# A minibinder against L antigen family member 3

The target is L antigen family member 3 from Obtectomera.

Target sequence: MEEQLMNKLVLTIPFNNNEQAQLVSQVLNVDKEFKGSGIHRKICTDNSNLFVTFEGADYKKLRVSINALLKNVLLIVKTIKLFSTELKHA

Starting binder: MVKFYIYDEDGNLLVTITIDENGRLEIIASSPKSERVKKLLKKKARFFMAAYEKYRKDREKAILLAKNFLSALLEEEGIPAHIEVVEE

Predicted starting complex, target first:
């Protein structure tokens, strides 16, 4: 049984501008952590940077949560890139 | 109302996604074989709608962003498909 110690990790993800950072933050924030997982996630932006804070006692669950977030960030980044490319060619 | 039709490489309809005027989302699998694709889309449904809603006031941009989200998701999952959009 793990102690009450909490592990904290902060991800800083830079984007090209505030609009991109806010889009990613807005999309990610509709998906909440499962209650009872013991993982707490906060997502915010400052200028063109996205900050994601994870806290939890279980290293394995933290790693899973971080990997899931990064996968979703990549999905949104690909969405933005395709969107920008199509606008240029239109 | 906006509908997204997702077809496989052979032109068979896999899934229909509908967004009504109130922003309500419906996902319908066209066959038992496409239930996996429906489940994938439902798993990301809130992300899909958040992307669409960000540009709701600019319908052309909202549709393009949503279509690109679906394309990126299907590509990530290794599902070759193409998407046709119909507006009402």
């Amino acid at each position: 049984m793990e102690e009450q110690l909490m592990n904290k990790l902060v991800l800083t993800i830079p984007f090209n501008n505030n609009e991109q950072a806010q889009l990613v933050s807005q999309v990610l924030n509709v998906d909440k952590e499962f209650k009872g997982s013991g993982i707490h996630r906060k997502i915010c932006t400052d200028n063109s940077n996205l900050f994601v804070t994870f806290e939890g006692a279980d290293y394995k669950k933290l790693r899973v949560s971080i990997n899931a977030l990064l996968k979703n960030v990549l999905l949104i980044v690909k969405t933005i890139k395709l969107f920008s490319t199509e606008l240029k060619h239109a | 109302m906006v509908k997204f039709y997702i077809y496989d490489e052979d032109g068979n309809l896999l899934v229909t996604i509908t967004i009504d005027e109130n922003g309500r989302l419906e996902i319908i699998a066209s066959s038992p074989k496409s239930e996996r694709v429906k489940k994938l889309l439902k798993k990301k449904a809130r992300f899909f709608m958040a992307a669409y809603e960000k540009y709701r006031k600019d319908r052309e941009k909202a549709i393009l962003l949503a279509k690109n989200f679906l394309s990126a998701l299907l590509e990530e999952e290794g599902i070759p498909a193409h998407i046709e959009v119909v507006e009402e």

Every structure and outcome described here is a computed prediction, and none comes from an experiment.

## The helices facing target V27, L75 and F83

The first mutant carries R46Y, F69D and A72M. If these mutations were made in the starting binder, binding would probably be severely compromised. Originally, R46 on the binder's first helix rests on target V30 and forms a salt bridge with D31, while F69 and A72 on its second helix lie against target L75 and K78, respectively. The mutant cannot be placed reliably on the target. A charged aspartate beside a leucine is a plausible cause, but the mutations cannot be judged separately. The starting binder remains the template, the best design so far and the basis of the next mutant.

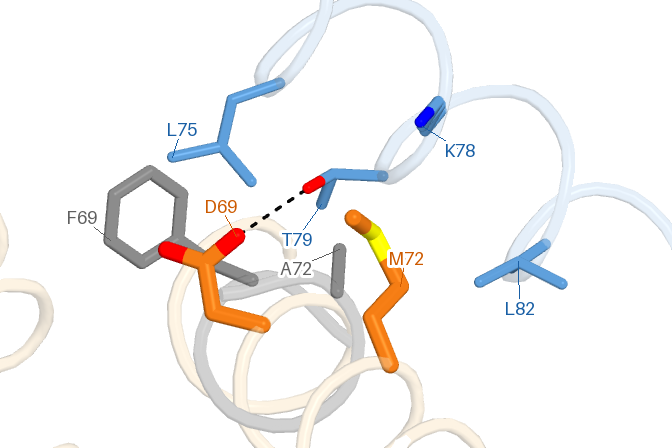
Binder mutations A72M and F69D near target L75, K78, T79 and L82, with old side chains gray, new ones orange and target residues blue. These views use one predicted model apiece and draw its polar contacts as dashes; only those that persist from model to model count as bonds in the text.

As for F47V, L64V and F69G, the binder is predicted to end up binding far worse. In the template, F47 spreads over target V27, L28, V30, D31 and N72, and binder L64 meets target F83, E86 and L87. No dependable complex emerges for the mutant. Each mutation removes nonpolar surface, and glycine may also loosen the second helix.

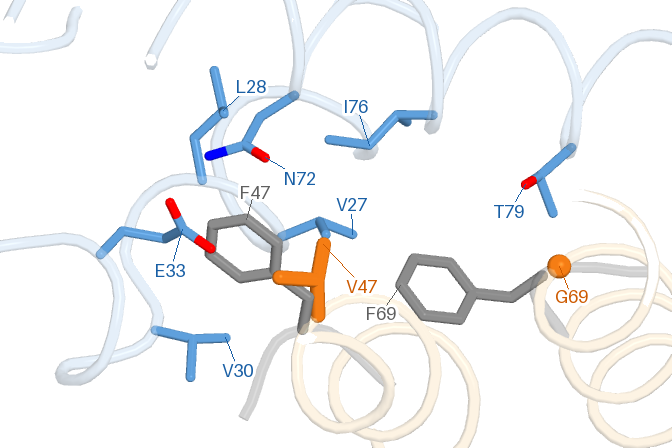
Binder mutations F47V and F69G, with target V27, L28, V30, N72, I76 and T79.

Our model suggests that K61L greatly hinders recognition of the target. Binder K61, on the second helix, leans on target F83, whereas the leucine mutant has no well-defined binding mode. Leucine ordinarily suits an aromatic neighbor, so this contact does not explain the loss.

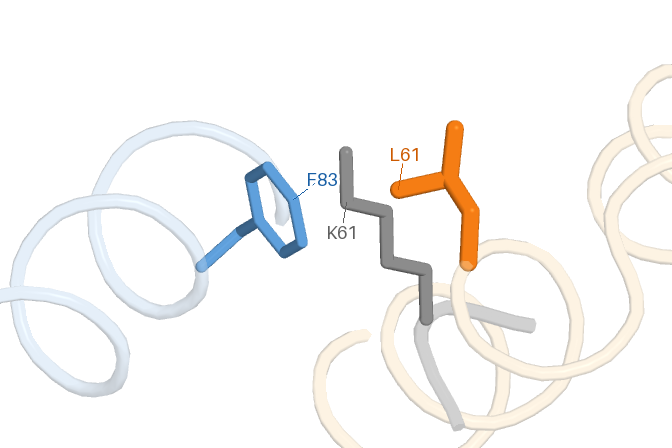
Binder mutation K61L beside target F83.

If A50I were made, binding would probably be much weaker. The methyl group of A50, on the binder's first helix, sits against target V27 and V30. With isoleucine the binder's placement becomes uncertain, perhaps because the helices approach too closely here to admit a branched side chain.

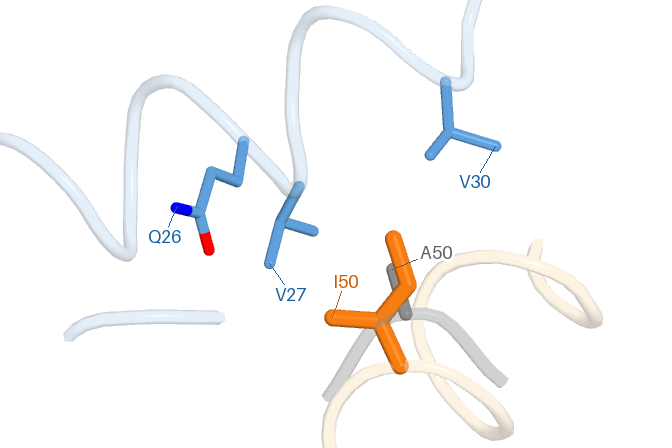
Binder mutation A50I, with target Q26, V27 and V30.

As for F69N, the binder comes out binding far worse in the prediction. This mutant isolates the ring that covers target L75, and it yields no trustworthy complex. A small polar amide is presumably a poor substitute for a broad hydrophobic face.

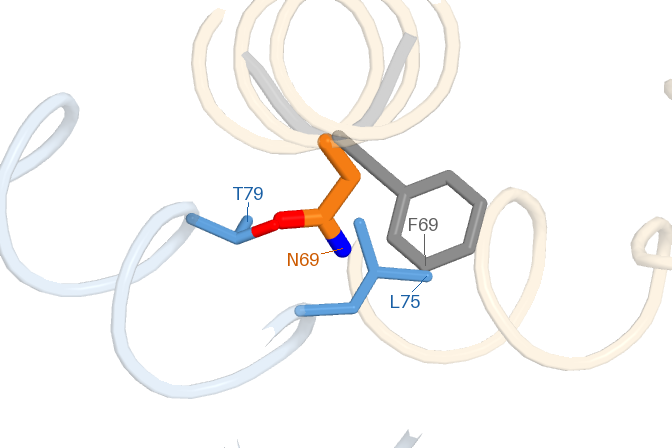
The F69N mutant laid onto the template's pose, beside target L75 and T79.

Our model suggests that F69Y hinders recognition, though less than asparagine does. Tyrosine keeps the ring that meets target L75, yet the binder's position is again unresolved. The added hydroxyl may crowd the site or be costly to bury.

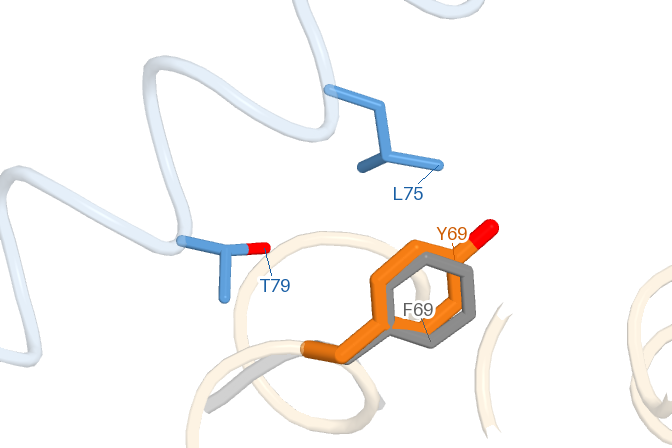
Binder mutation F69Y beside target L75 and T79.

## The first helix, its adjoining loop and the surface around target T79

If Y55F were made, binding would probably be compromised. Y55 lies in the loop between the binder's helices and forms a hydrogen bond with target E19. Phenylalanine lacks the hydroxyl, which may account for the loss, although the mutant gives no reliable structure in which to check this.

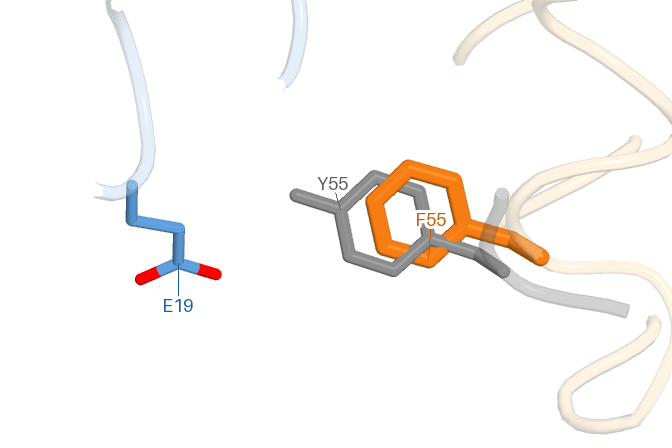
Binder mutation Y55F beside target E19.

As for A51F, the binder is predicted to end up binding better. Alanine at this first-helix position only grazes target V27, whereas phenylalanine settles against V27 and reaches target I76 and T79. The ring appears to fill unused, largely nonpolar space between target helices, and the gain comes even though binder R46 loses its salt bridge with target D31. Neighboring positions on a helix point in different directions, which may be why bulk helps at 51 but hurts at 50. This mutant becomes the template.

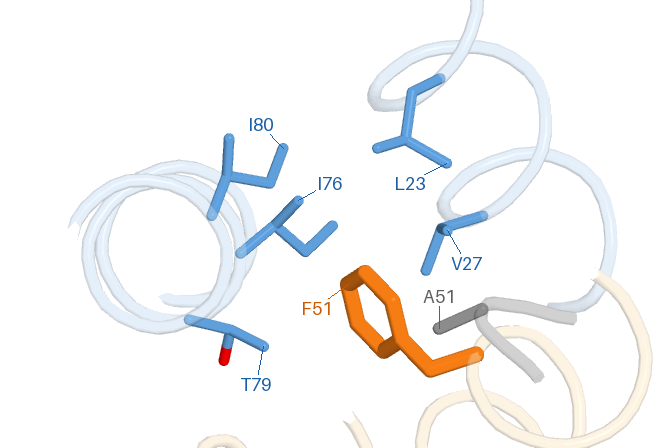
Binder mutation A51F among target L23, V27, I76, T79 and I80.

Our model suggests that F69T strongly hinders recognition. Once the ring against target L75 gives way to threonine, no convincing complex forms, even with binder F51 present. Threonine is probably too short and polar, and its branching near the backbone is also unfavorable in a helix.

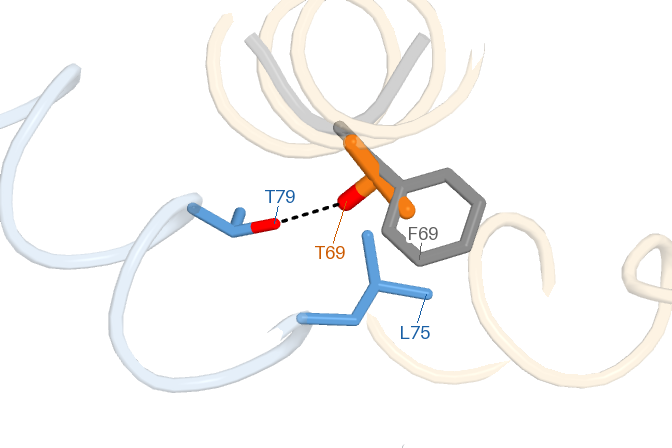
Binder mutation F69T beside target L75 and T79.

If R46M were made, binding would probably be about the same. In this template, R46 lies on target V30 and donates a hydrogen bond to its backbone. Methionine gives up that bond but lies along target V30 and D31, and binder N68 gains contact with target T79. The positive charge therefore seems dispensable here. The mutation is not carried forward.

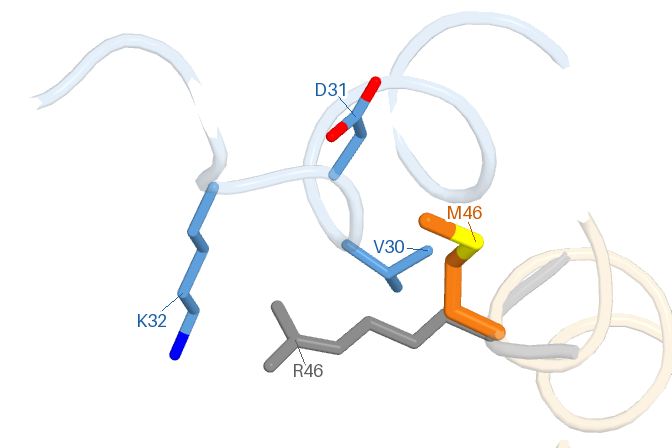
Binder mutation R46M, with target V30, D31 and K32.

As for F47K, K61M and F69R, the binder is expected to bind far worse. The template sets F47 on the patch around target V27, K61 on target F83 and F69 on target L75, but the mutant finds no settled arrangement. Replacing aromatic rings with charges opposite nonpolar residues is a likely burden, although the share of each mutation is unknown.

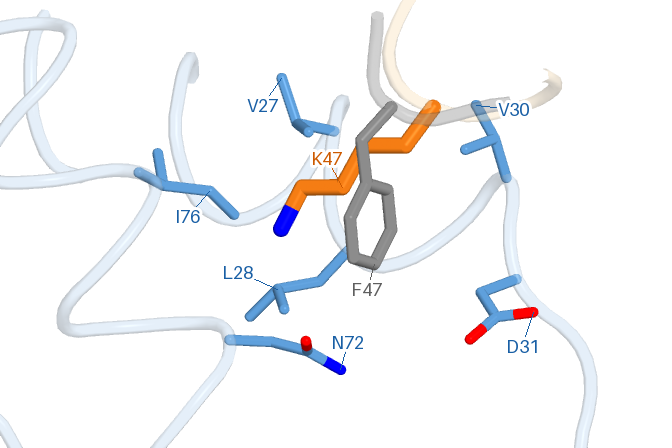
Binder mutation F47K, with the mutant laid onto the template's pose near target V27, L28, V30, D31, N72 and I76.

Our model suggests that R46Q, K61A and F69L together hinder recognition. Binder Q46 stays on target V30 without the backbone hydrogen bond, A61 still touches target F83, and L69 meets target L75 and T79. Elsewhere, binder K44, F51 and N68 gain contacts with target L75, I80 and T79, respectively, while a salt bridge from binder E77 to target K71 disappears. Leucine at 69 is thus compatible with a defined complex, perhaps because it is fairly large and nonpolar. The decline cannot be assigned to any one mutation, and the template stands.

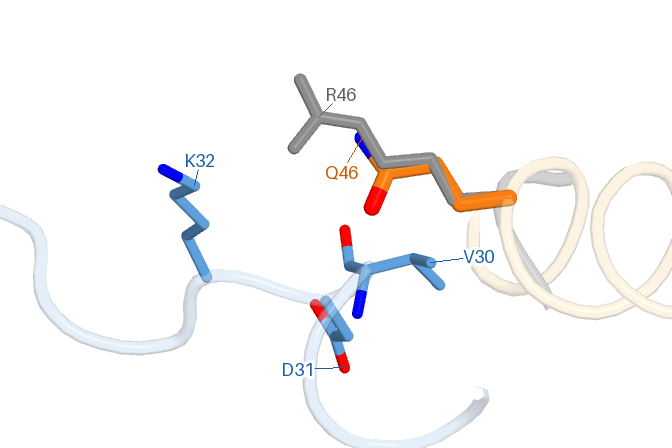
Binder mutation R46Q, with target V30, D31 and K32.

If R46M, F51Q and A72G were made, binding would probably be badly compromised. In the template, R46 touches target V30, F51 spans target V27, I76 and T79, and A72 meets target K78. The mutant cannot be positioned with confidence. Since R46M alone makes little difference, suspicion falls on the polar glutamine in a hydrophobic site, the helix-weakening glycine, or both.

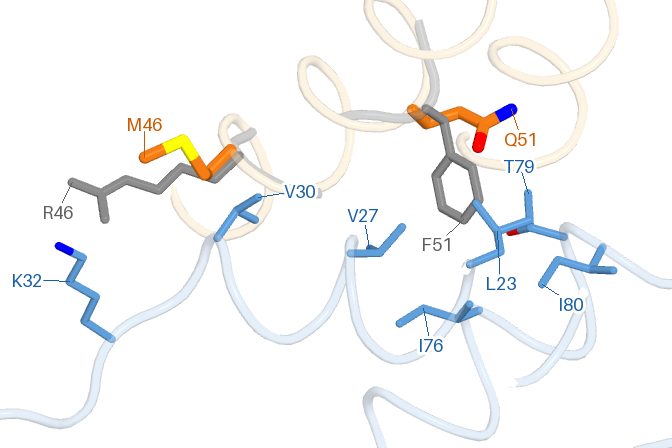
Binder mutations F51Q and R46M, with the mutant laid onto the template's pose near target L23, V27, V30, I76 and T79.

## Target L75 and the polar rim at D31, N72 and K78

As for L73R, the binder ends up with better predicted binding. Leucine and arginine at this second-helix position both rest on target L75, arginine presumably through the hydrocarbon part of its side chain. The new contacts arise elsewhere: binder R46 regains its salt bridge with target D31, and binder F51 reaches target I80. R73 forms no salt bridge with the target itself, so the benefit may be indirect. The template now carries A51F and L73R.

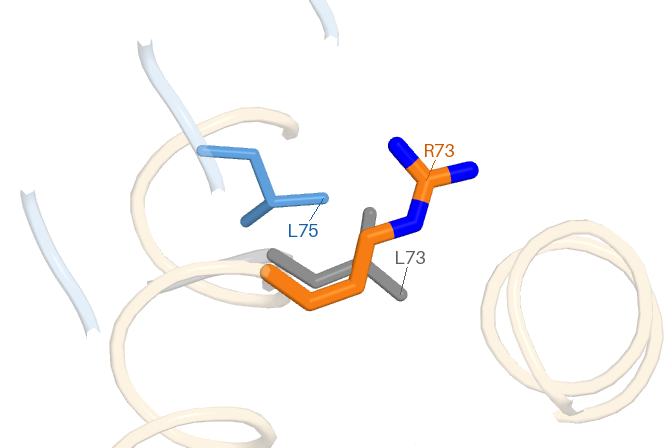
Binder mutation L73R beside target L75.

Our model suggests that F69V severely hinders recognition. F69 covers both target L75 and T79 in the current template, and the valine mutant has no credible bound arrangement. Hydrophobicity alone is apparently not enough: like threonine, valine is short and branches close to the backbone.

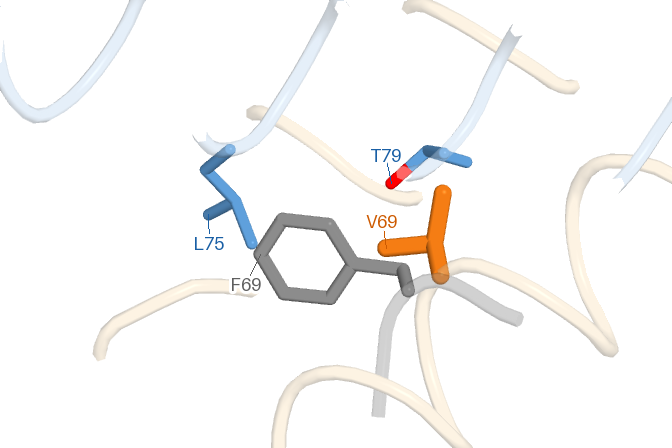
Binder mutation F69V beside target L75 and T79.

If Y5F, F47M and N68A were made, binding would probably be improved. Position 5, on the binder's first strand, has no consistent target contact with either residue. F47 covers target V27, L28, V30, D31 and N72, whereas M47 takes a narrower, wholly nonpolar footing on target V27 and I76. A68 keeps the contacts of N68 with target T79 and L82 and adds F83. Around them, salt bridges form from binder K44 to target D31 and from binder E75 to target K78. Meanwhile binder R46 loses its bridge to target D31, F51 its contact with target I80, and K54 a hydrogen bond to target Q26.

A flexible methionine and a small, helix-favoring alanine may let the helices seat more snugly, but no mutant separates their effects. All three mutations enter the template.

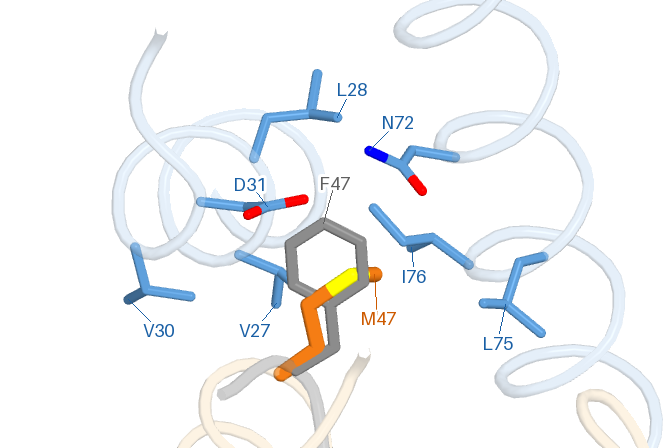
Binder mutation F47M among target V27, L28, V30, D31, N72, L75 and I76.

As for K44H, L64A and A72G, the binder is predicted to end up binding far worse. K44, on the first helix, forms a salt bridge with target D31 and a hydrogen bond with target N72. Histidine makes neither and rests on target L75 instead. Binder A64 still touches target F83, as leucine does, but G72 only brushes target L75, K78 and L82, where alanine sits against K78. Binder K61 also loses contact with target L87. Both the lost polar links and the thinner packing could contribute, and the template is kept.

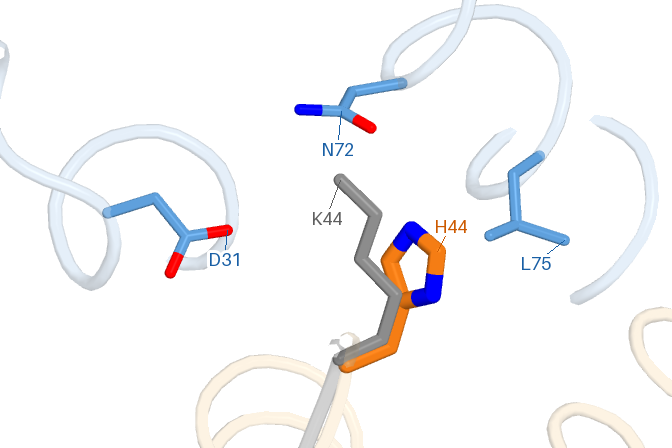
Binder mutation K44H, with target D31, N72 and L75.

Our model suggests that the reversal R73L has little effect on recognition of the target. Leucine lies against target L75 just as arginine does, although binder K44 loses its salt bridge with target D31. The earlier advantage of arginine therefore seems to depend on the surrounding sequence, and the contacts that accompanied it are already absent from this template. R73 is retained.

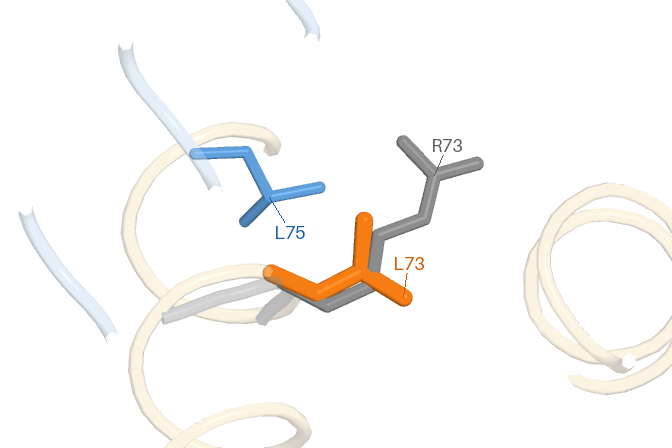
Binder mutation R73L beside target L75.

## The interface as a whole

The best design carries Y5F, F47M, A51F, N68A and L73R. It is predicted to bind far better than the starting binder, and its interface is modelled with confidence.

Final binder: MVKFFIYDEDGNLLVTITIDENGRLEIIASSPKSERVKKLLKKKARMFMAFYEKYRKDREKAILLAKAFLSARLEEEGIPAHIEVVEE

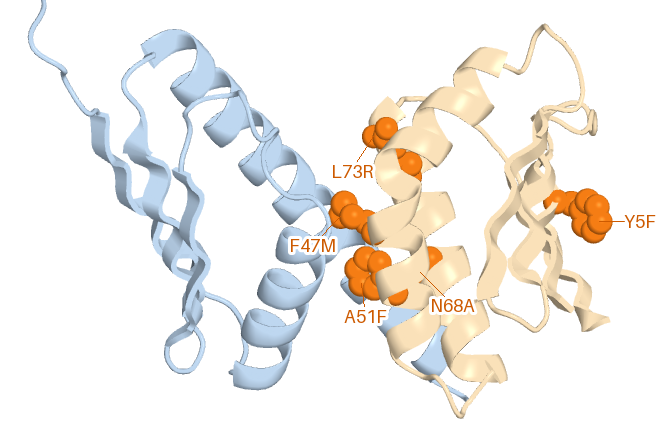
The final complex, with the target pale blue, the binder pale orange and the side chains that differ from the start shown as orange spheres.

The predictions favor a binder that covers the largely nonpolar surface formed by target L23, V27, L75, I76 and T79. The clearest evidence is for phenylalanine at binder positions 51 and 69. F51 spans target L23, V27, I76 and T79, while F69 covers L75 and T79 and outperforms every single replacement tried. Beside these rings, small side chains appear to suit the close approaches: binder A50 on target V30, A68 on target T79, L82 and F83, and A72 on target K78. Support for A68 and A72, as for the flexible, nonpolar M47, comes only from combined mutations.

At the rim, the favored design pairs binder K44 with target D31 and N72, and binder E75 with target K78, although neither residue is tested alone. Binder position 46 accepts arginine or methionine, and position 73 accepts arginine or leucine in the final sequence. The predictions argue against short or polar residues at 69, isoleucine at 50 and, at least in the starting binder, K61L and Y55F. Less directly, they also discourage a charge at 47 or 69, a polar residue at 51 and glycine in the second helix.